Mutations in a nanobody directed at a Mesoterricola DUF968 protein

The target was a DUF968 domain-containing protein from Mesoterricola.

Target sequence: MAGLPYPKRVTYRNPRILDAARECDTCQNPECGAYMPNQIVACHSNNLEDGKGAGHKAHDVPAFLCPMCHHRVDGRPEGGPLLPRAERDRIFYLSAYHTTLWLLQSGTMKRVA

Starting nanobody, numbered sequentially along the chain: EVQLQASGGGLVQAGGSLRLSCAASGSDATFYAWAWYRQSPGKERELVAKSKGRTTTYADSVKGRFTISNDAAKNTVDLQMNSLKPEDTAVYYCNATVNEWRGERLVRYDVWGQGTQVTVSS

Structure prediction before any mutation:
């Protein structure tokens, strides 16, 4: 079993992804969609089940969120009360998916031909 | 709860210009979309212009003459109206679609301002 060849995981690395939040004008939480130019932030999962810990994540695809959604999902001290964990995860992963679509449409990410 | 206050209406000669402004107050809501509507006597309220994100939409009758713009920092939306015609005479209403956290739910709802009269004379 240990002798089977498994391809090394290829992680997508694009340092422009985090900088692209500065160019995003809308909250990528699909239930929010607020228009807030210059106020959208890149949020990452802090969930240990996503492989976050002493190392780094395999995929660096954040959620681009307005401050209100960011505070509810990430629990920053200046925000409102945190949502329950199940709701934070639901919103984060939906928003990360929507952020990926935005990145493709903006040209920051390219499809693999 | 969010409240909208529209202003800037008045009487103007045909060919003239007016700028309507709508300001939001009252809560920590965020704004999904802004719109201006108008209603002439005996007619249904109609959409004039809508702003959603960077996308703007205009009624055919005002395209090229009216411009919607918003200032997210001030929570305002404006309607610049140029080359006004008598058929533009109406009560103009601003509308916002807002998001607001209520407990564990993000609630989306529409808010309407009071109308502002625009009258265009021949």
């Amino acid at each position: 079993m240990a002798g089977l060849p498994y391809p090394k995981r290829v992680t997508y690395r694009n340092p422009r992804i985090l900088d692209a939040a500065r160019e995003c004008d809308t909250c990528q939480n699909p239930e929010c969609g607020a228009y807030m130019p210059n106020q959208i932030v890149a949020c990452h999962s802090n969930n240990l089940e996503d492989g976050k810990g002493a190392g780094h994540k395999a995929h660096d695809v954040p959620a681009f969120l307005c401050p209100m959604c960011h505070h509810r999902v990430d629990g920053r001290p200046e925000g409102g009360p945190l949502l329950p964990r199940a709701e934070r995860d639901r919103i984060f992963y939906l928003s990360a998916y929507h952020t990926t679509l935005w990145l493709l449409q903006s040209g920051t990410m390219k499809r693999v031909a | 709860e969010v409240q909208l206050q529209a202003s800037g209406g008045g009487l103007v000669q045909a060919g003239g210009s007016l700028r309507l402004s709508c300001a939001a107050s009252g809560s920590d809501a965020t704004f999904y979309a802004w719109a201006w509507y108008r209603q002439s006597p005996g007619k249904e309220r109609e959409l004039v212009a809508k702003s959603k994100g960077r996308t703007t939409t205009y009624a055919d009758s005002v395209k090229g003459r009216f411009t919607i713009s918003n200032d997210a920092a001030k929570n305002t939306v404006d309607l610049q109206m140029n080359s006004l015609k008598p058929e533009d005479t109406a009560v103009y209403y601003c509308n916002a679609t807002v998001n607001e956290w209520r407990g564990e739910r993000l609630v989306r709802y529409d808010v309407w301002g009071q109308g502002t009269q625009v009258t265009v004379s021949s």

All structures and binding outcomes were predicted from modelled interfaces, and none was measured.

The first candidate changed the nanobody's tyrosine 32 to alanine, glycine 53 to alanine, leucine 106 to glutamate and arginine 108 to lysine. Computed binding went down sharply, with no reliable docking. Tyr32 in CDR1 had rested on target Gly33, while Leu106 and Arg108 in CDR3 had engaged target Glu31 and Cys32. Glutamate beside Glu31 may have been repelled, but no mutation was isolated.

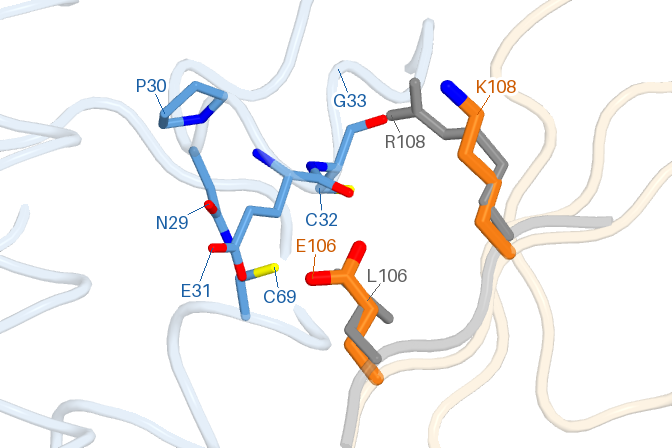
Leucine 106 to glutamate and arginine 108 to lysine, overlaid on the earlier pose near target Glu31 and Cys32, with old side chains gray, new ones orange and target residues blue. Each close-up shows one of several predicted models, with close polar atoms joined by dashes; the text follows the consensus of the predictions, so the two can differ.

Serine next replaced the nanobody's aspartate 28, alanine 29, threonine 55 and glutamate 100. The modelled interface deteriorated greatly and could not be placed with confidence. Asp28 in CDR1 had only grazed target Met68, and the others had no consistent contact, so the contacts did not explain the loss.

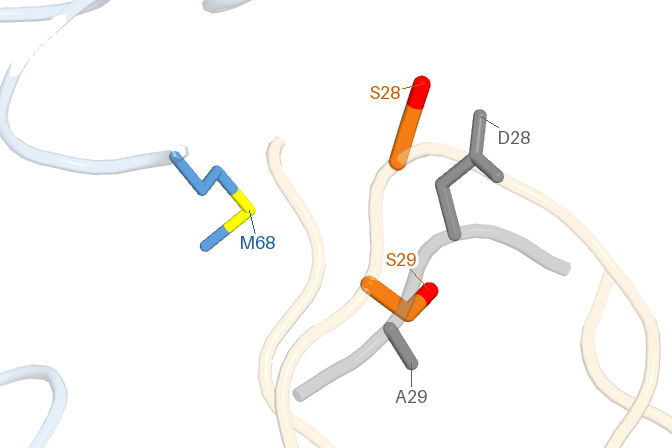
Aspartate 28 to serine and alanine 29 to serine, with target Met68.

Another candidate combined aspartate 28 to serine, threonine 30 to serine, tryptophan 101 to tyrosine and leucine 106 to phenylalanine. It was predicted to diminish binding severely and gave no dependable complex. The nanobody's Thr30 had lain against target Ala34 and Met68, and its Trp101 against target Met68, Arg72 and Leu83. Reshaping both neighbours of Met68 may have loosened that patch.

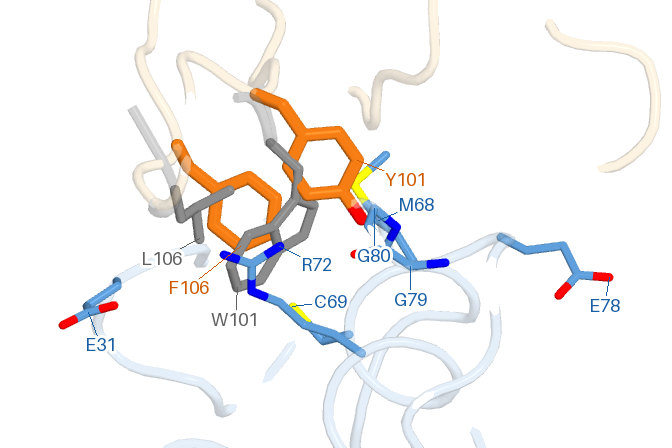
Tryptophan 101 to tyrosine and leucine 106 to phenylalanine, with target Glu31, Met68 and Arg72.

Changing aspartate 28 to glutamate, threonine 30 to phenylalanine, glycine 53 to arginine and leucine 106 to threonine was expected to reduce affinity greatly. No credible pose emerged. Phenylalanine added bulk where the nanobody met target Ala34 and Met68, and arginine did so where Gly53 in CDR2 had skimmed target Thr26 and Tyr35. Crowding at either site was plausible.

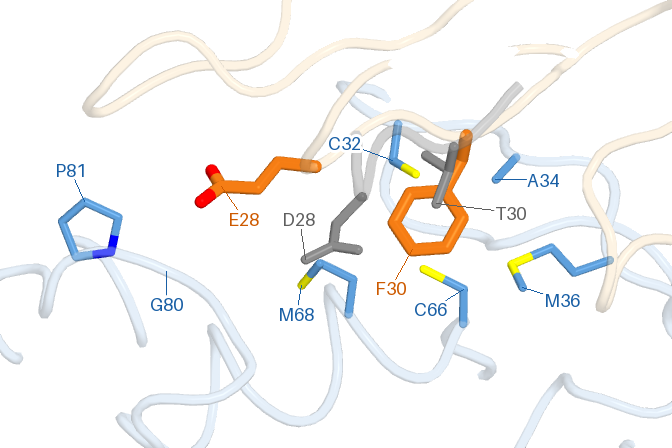
Threonine 30 to phenylalanine and aspartate 28 to glutamate, with target Ala34, Met36 and Met68.

With aspartate 28 to histidine, threonine 30 to serine, phenylalanine 31 to isoleucine and asparagine 99 to proline, computed binding went down steeply and docking became uncertain. The nanobody's Phe31 had shared a backbone hydrogen bond with target Tyr35, and its Asn99 had hydrogen-bonded to the backbone of target Cys32. Proline cannot donate a hydrogen bond and restricts loop shape, which may have contributed.

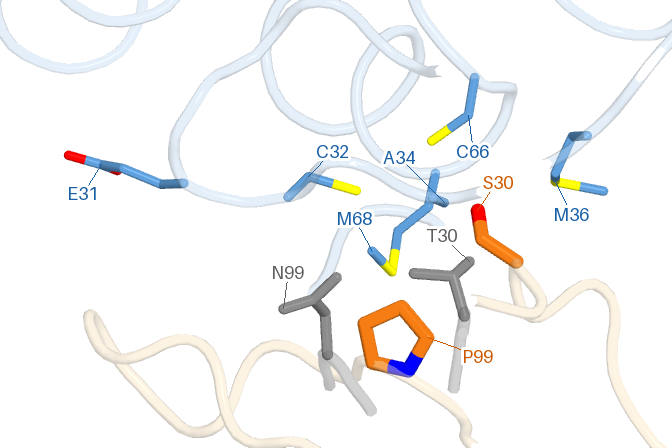
Threonine 30 to serine and asparagine 99 to proline, with target Cys32, Ala34 and Met68.

Glycine 53 to methionine was tested alone, and the modelled interface deteriorated markedly, leaving no trustworthy pose. The nanobody's glycine had sat just within reach of target Thr26 and Tyr35, which suggested too little room for a long side chain. The starting nanobody remained the best design so far.

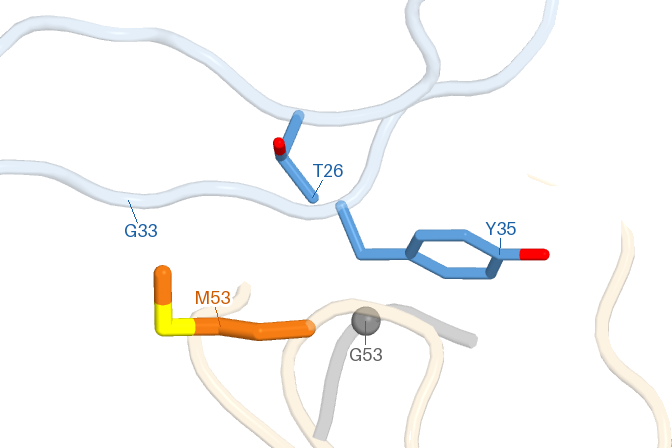
Glycine 53 to methionine, with target Thr26, Gly33 and Tyr35.

The next candidate carried serine 27 to glutamine, glutamate 100 to serine, tryptophan 101 to histidine and glycine 103 to valine. It was predicted to boost binding, and all four mutations were carried forward. Nanobody positions 27 and 100 still had no lasting contact. His101 kept tryptophan's contact with target Met68, gave up packing on Arg72 and Leu83, and formed a backbone hydrogen bond to Arg72. Val103 retained glycine's bond to that arginine, and the nanobody's Glu104 added another while leaving target Pro84. Its Leu106 also reached Arg72. The smaller ring may have let the CDR3 backbone settle around the arginine, although no single mutation could be credited.

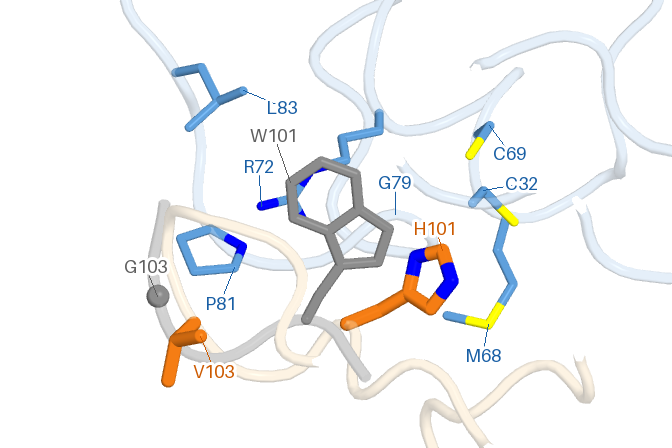
Tryptophan 101 to histidine and glycine 103 to valine, with target Met68, Arg72 and Leu83.

On this background, tyrosine 32 to arginine and leucine 106 to arginine were expected to reduce affinity substantially. No binding arrangement was convincing. The nanobody's Tyr32 had covered target Gly33, and its Leu106 had touched target Glu31, Cys32 and Arg72. Charged, flexible side chains probably suited these packing roles poorly, and Arg106 may have been repelled by Arg72.

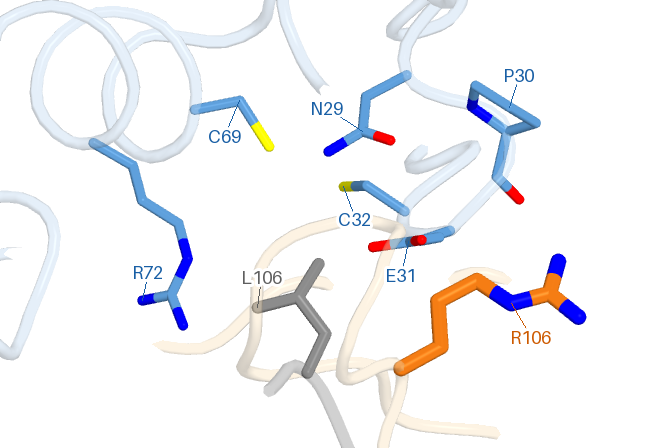
Leucine 106 to arginine, overlaid on the earlier pose near target Glu31, Cys32 and Arg72.

When glycine 53 was changed to threonine, computed binding went up, giving a new best design so far. A marginal CDR2 contact became a backbone hydrogen bond to target Tyr35. The nanobody's Thr30 and framework Ala72 gained packing on target Met36, while its Thr30, Asn70 and Leu106 lost contact with target Ala34, Tyr35 and Glu31, respectively. Short, branched threonine may have steadied the loop in a space too tight for methionine.

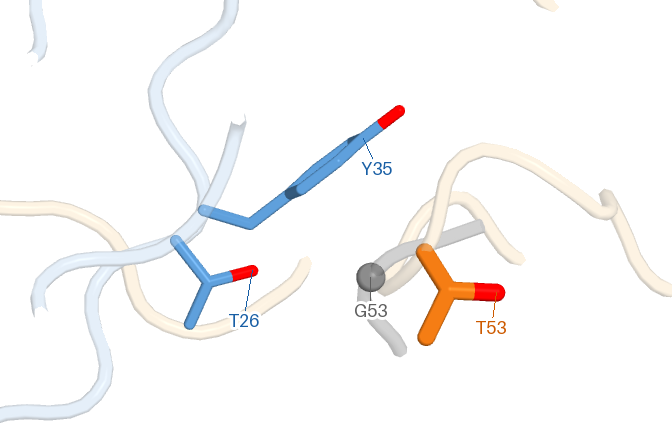
Glycine 53 to threonine, with target Thr26 and Tyr35.

Phenylalanine 31 to tyrosine was then paired with leucine 106 to arginine. The modelled interface deteriorated badly, and the nanobody found no reliable position. Its Phe31 had bonded to target Tyr35 through the backbone, which tyrosine could also do, whereas arginine placed a charge against target Cys32. Suspicion therefore fell on Arg106, though it was never tested alone.

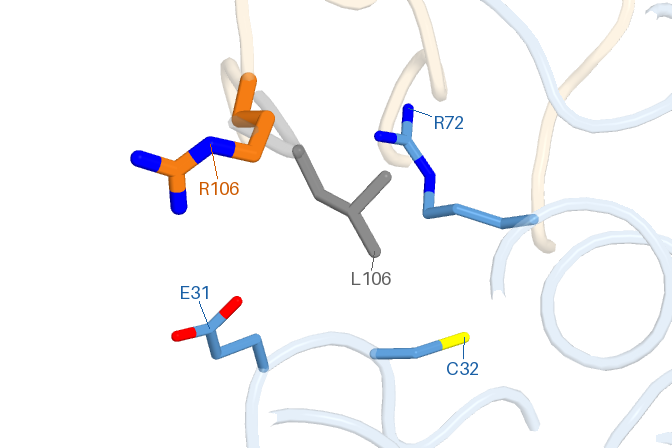
Leucine 106 to arginine, superimposed on the earlier pose beside target Glu31, Cys32 and Arg72.

Arginine 105 to aspartate, in CDR3, was predicted to diminish binding greatly. The nanobody's arginine had formed a salt bridge with target Glu31 despite lying near the positive target Arg90. Aspartate made no stable contact, suggesting that attraction to Glu31 had outweighed repulsion from Arg90.

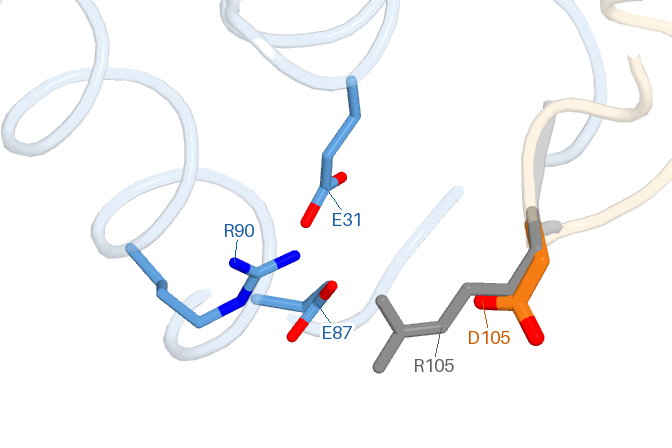
Arginine 105 to aspartate, with target Glu31, Glu87 and Arg90.

Computed binding went down after arginine 102 was changed to valine, though less steeply. Both side chains at this CDR3 position only brushed target Pro81, so direct contacts offered no explanation.

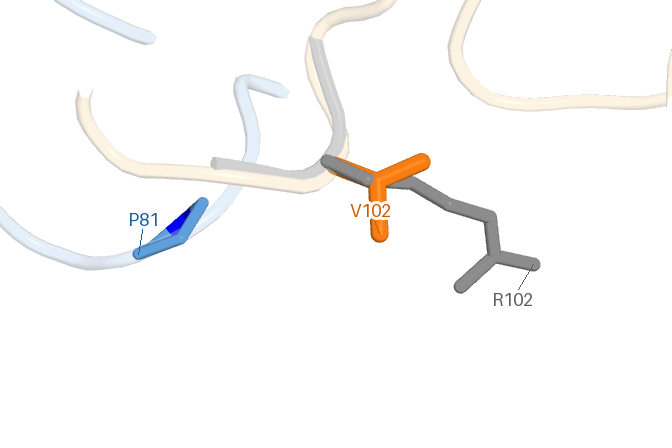
Arginine 102 to valine, with target Pro81.

A further candidate joined aspartate 28 to serine with three reversions: threonine 53 to glycine, histidine 101 to tryptophan and valine 103 to glycine. It was expected to reduce affinity sharply and produced no secure pose. The replaced residues had supplied backbone hydrogen bonds to target Tyr35 and Arg72. The loss agreed with the earlier gains, but Ser28, beside target Met68 and Glu78, could also have contributed.

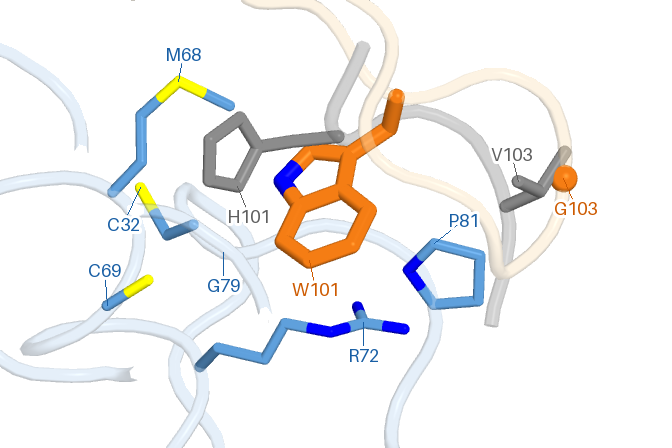
Histidine 101 to tryptophan and valine 103 to glycine, with target Met68, Arg72 and Pro81.

The single mutation arginine 108 to leucine was predicted to diminish binding strongly, and no pose could be trusted. This CDR3 arginine had hydrogen-bonded to the backbone of target Cys32. Leucine's hydrocarbon side chain cannot do so, and a polar anchor was probably lost.

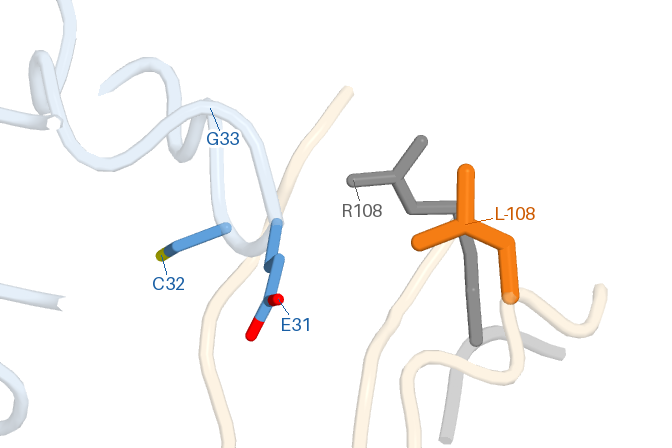
Arginine 108 to leucine, overlaid on the earlier pose near target Glu31, Cys32 and Gly33.

Alanine 29 to isoleucine together with leucine 106 to isoleucine was expected to enhance affinity, and this candidate became the best design so far. The nanobody's Ile29 still only skimmed target Met68, and its Ile106 kept the contact with target Cys32, but its Asp28 now packed against Met68. The branched side chains may have adjusted the loops slightly, though their effects were not separated.

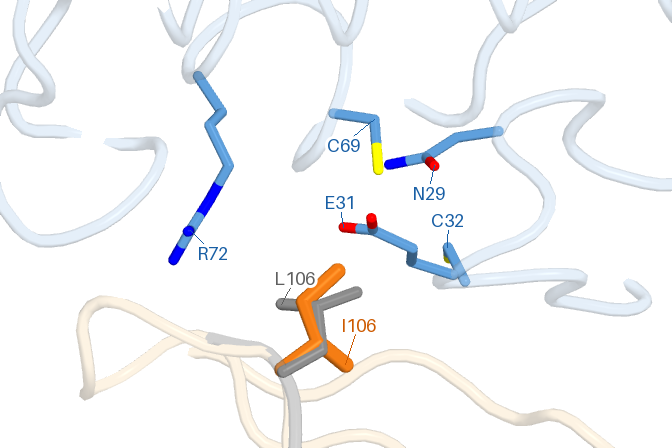
Leucine 106 to isoleucine, with target Glu31, Cys32 and Arg72.

With lysine 52 changed to valine in CDR2, the modelled interface deteriorated considerably. Lysine had only lightly touched target Tyr35, but the nanobody's neighbouring Thr53 and Arg54 now lost their hydrogen bonds to target Tyr35 and Glu23. Its Asn70 also moved from target Pro37 to Tyr35. New packing on target Ala34 and Thr26 did not compensate, so lysine may have helped position the loop.

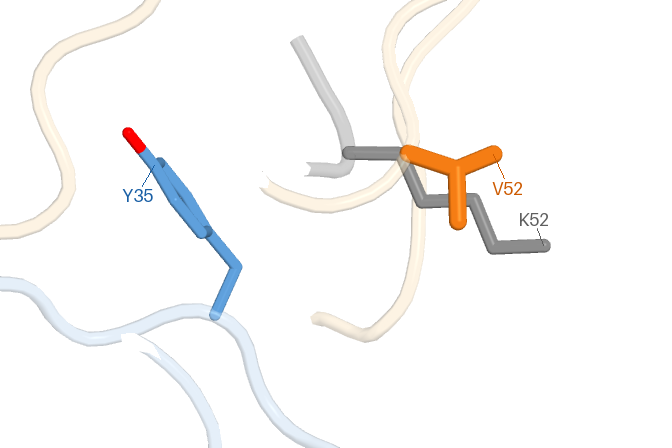
Lysine 52 to valine, with target Tyr35.

Phenylalanine 31 to proline and tyrosine 32 to leucine sent computed binding far down. The nanobody's Pro31 preserved the backbone bond with target Tyr35 and added packing on Met36. Its Leu32, however, only grazed target residues 32 to 35, and its Asn70 left target Pro37. A flat ring may have fitted over target Gly33 better than leucine, although proline could also have strained CDR1.

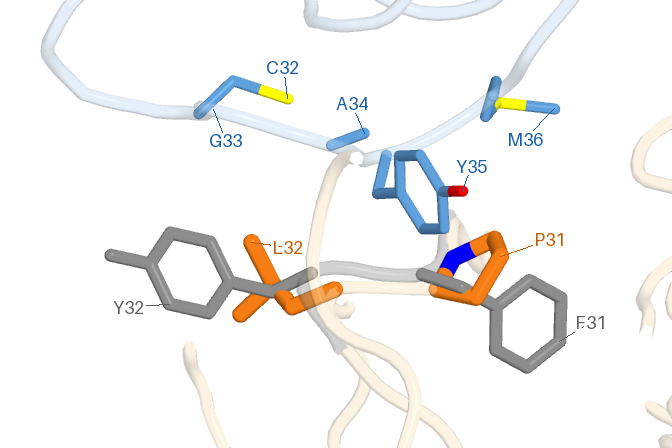
Tyrosine 32 to leucine and phenylalanine 31 to proline, with target Gly33, Tyr35 and Met36.

Asparagine 99 to valine was predicted to diminish binding by a large margin. Valine packed on target Cys32 and Ala34 but lost asparagine's hydrogen bond to the Cys32 backbone. The nanobody's Asp28, Thr53 and Asn70 also lost their hold on target Met68, Tyr35 and Pro37, despite new CDR3 contacts with target Pro30 and Arg72. The amide probably helped align the wider interface.

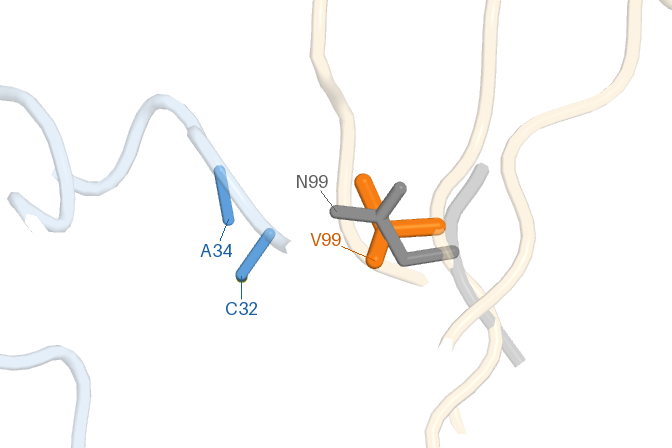
Asparagine 99 to valine, with target Cys32 and Ala34.

The best design overall carried Gln27, Ile29, Thr53, Ser100, His101, Val103 and Ile106. Its computed binding was far above that of the starting nanobody, and its interface was predicted with moderate confidence.

Final sequence: EVQLQASGGGLVQAGGSLRLSCAASGQDITFYAWAWYRQSPGKERELVAKSKTRTTTYADSVKGRFTISNDAAKNTVDLQMNSLKPEDTAVYYCNATVNSHRVERIVRYDVWGQGTQVTVSS

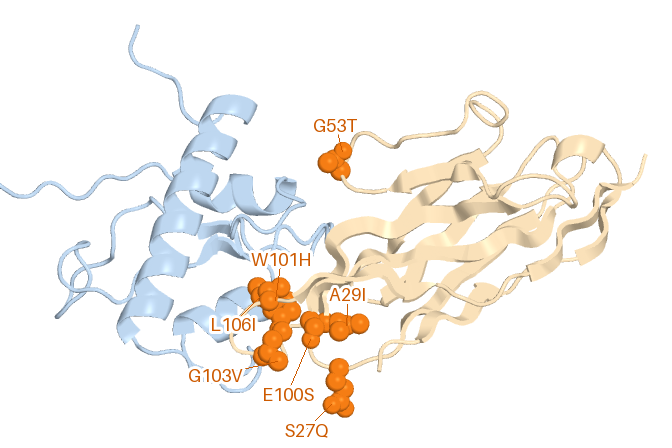
The final complex, with the target pale blue, the nanobody pale orange and side chains that differ from the start as orange spheres.

The predictions favored a binder that hydrogen-bonded to the target's loop from Glu31 to Tyr35 and to its helical Arg72. Against target Glu31 and Cys32, they favored the hydrogen-bond donors Asn99 and Arg108, a positive charge at position 105 and an aliphatic residue at 106. Along target Gly33 and Tyr35, they favored the nanobody's Tyr32 ring, its Phe31 backbone and a compact Thr53, apparently supported by Lys52. The nanobody's Arg54 complemented target Asp25. Its Asp28, Thr30 and His101 surrounded target Met68, while the backbone at 101, 103 and 104 held target Arg72.

Single mutations argued against hydrophobic replacements at nanobody positions 52, 99, 102 and 108, methionine at 53 and a negative charge at 105. Replacing Asp28, Thr30, Phe31 or Tyr32, or placing a charge at 106, was also disfavored, though only ever in combination with other mutations.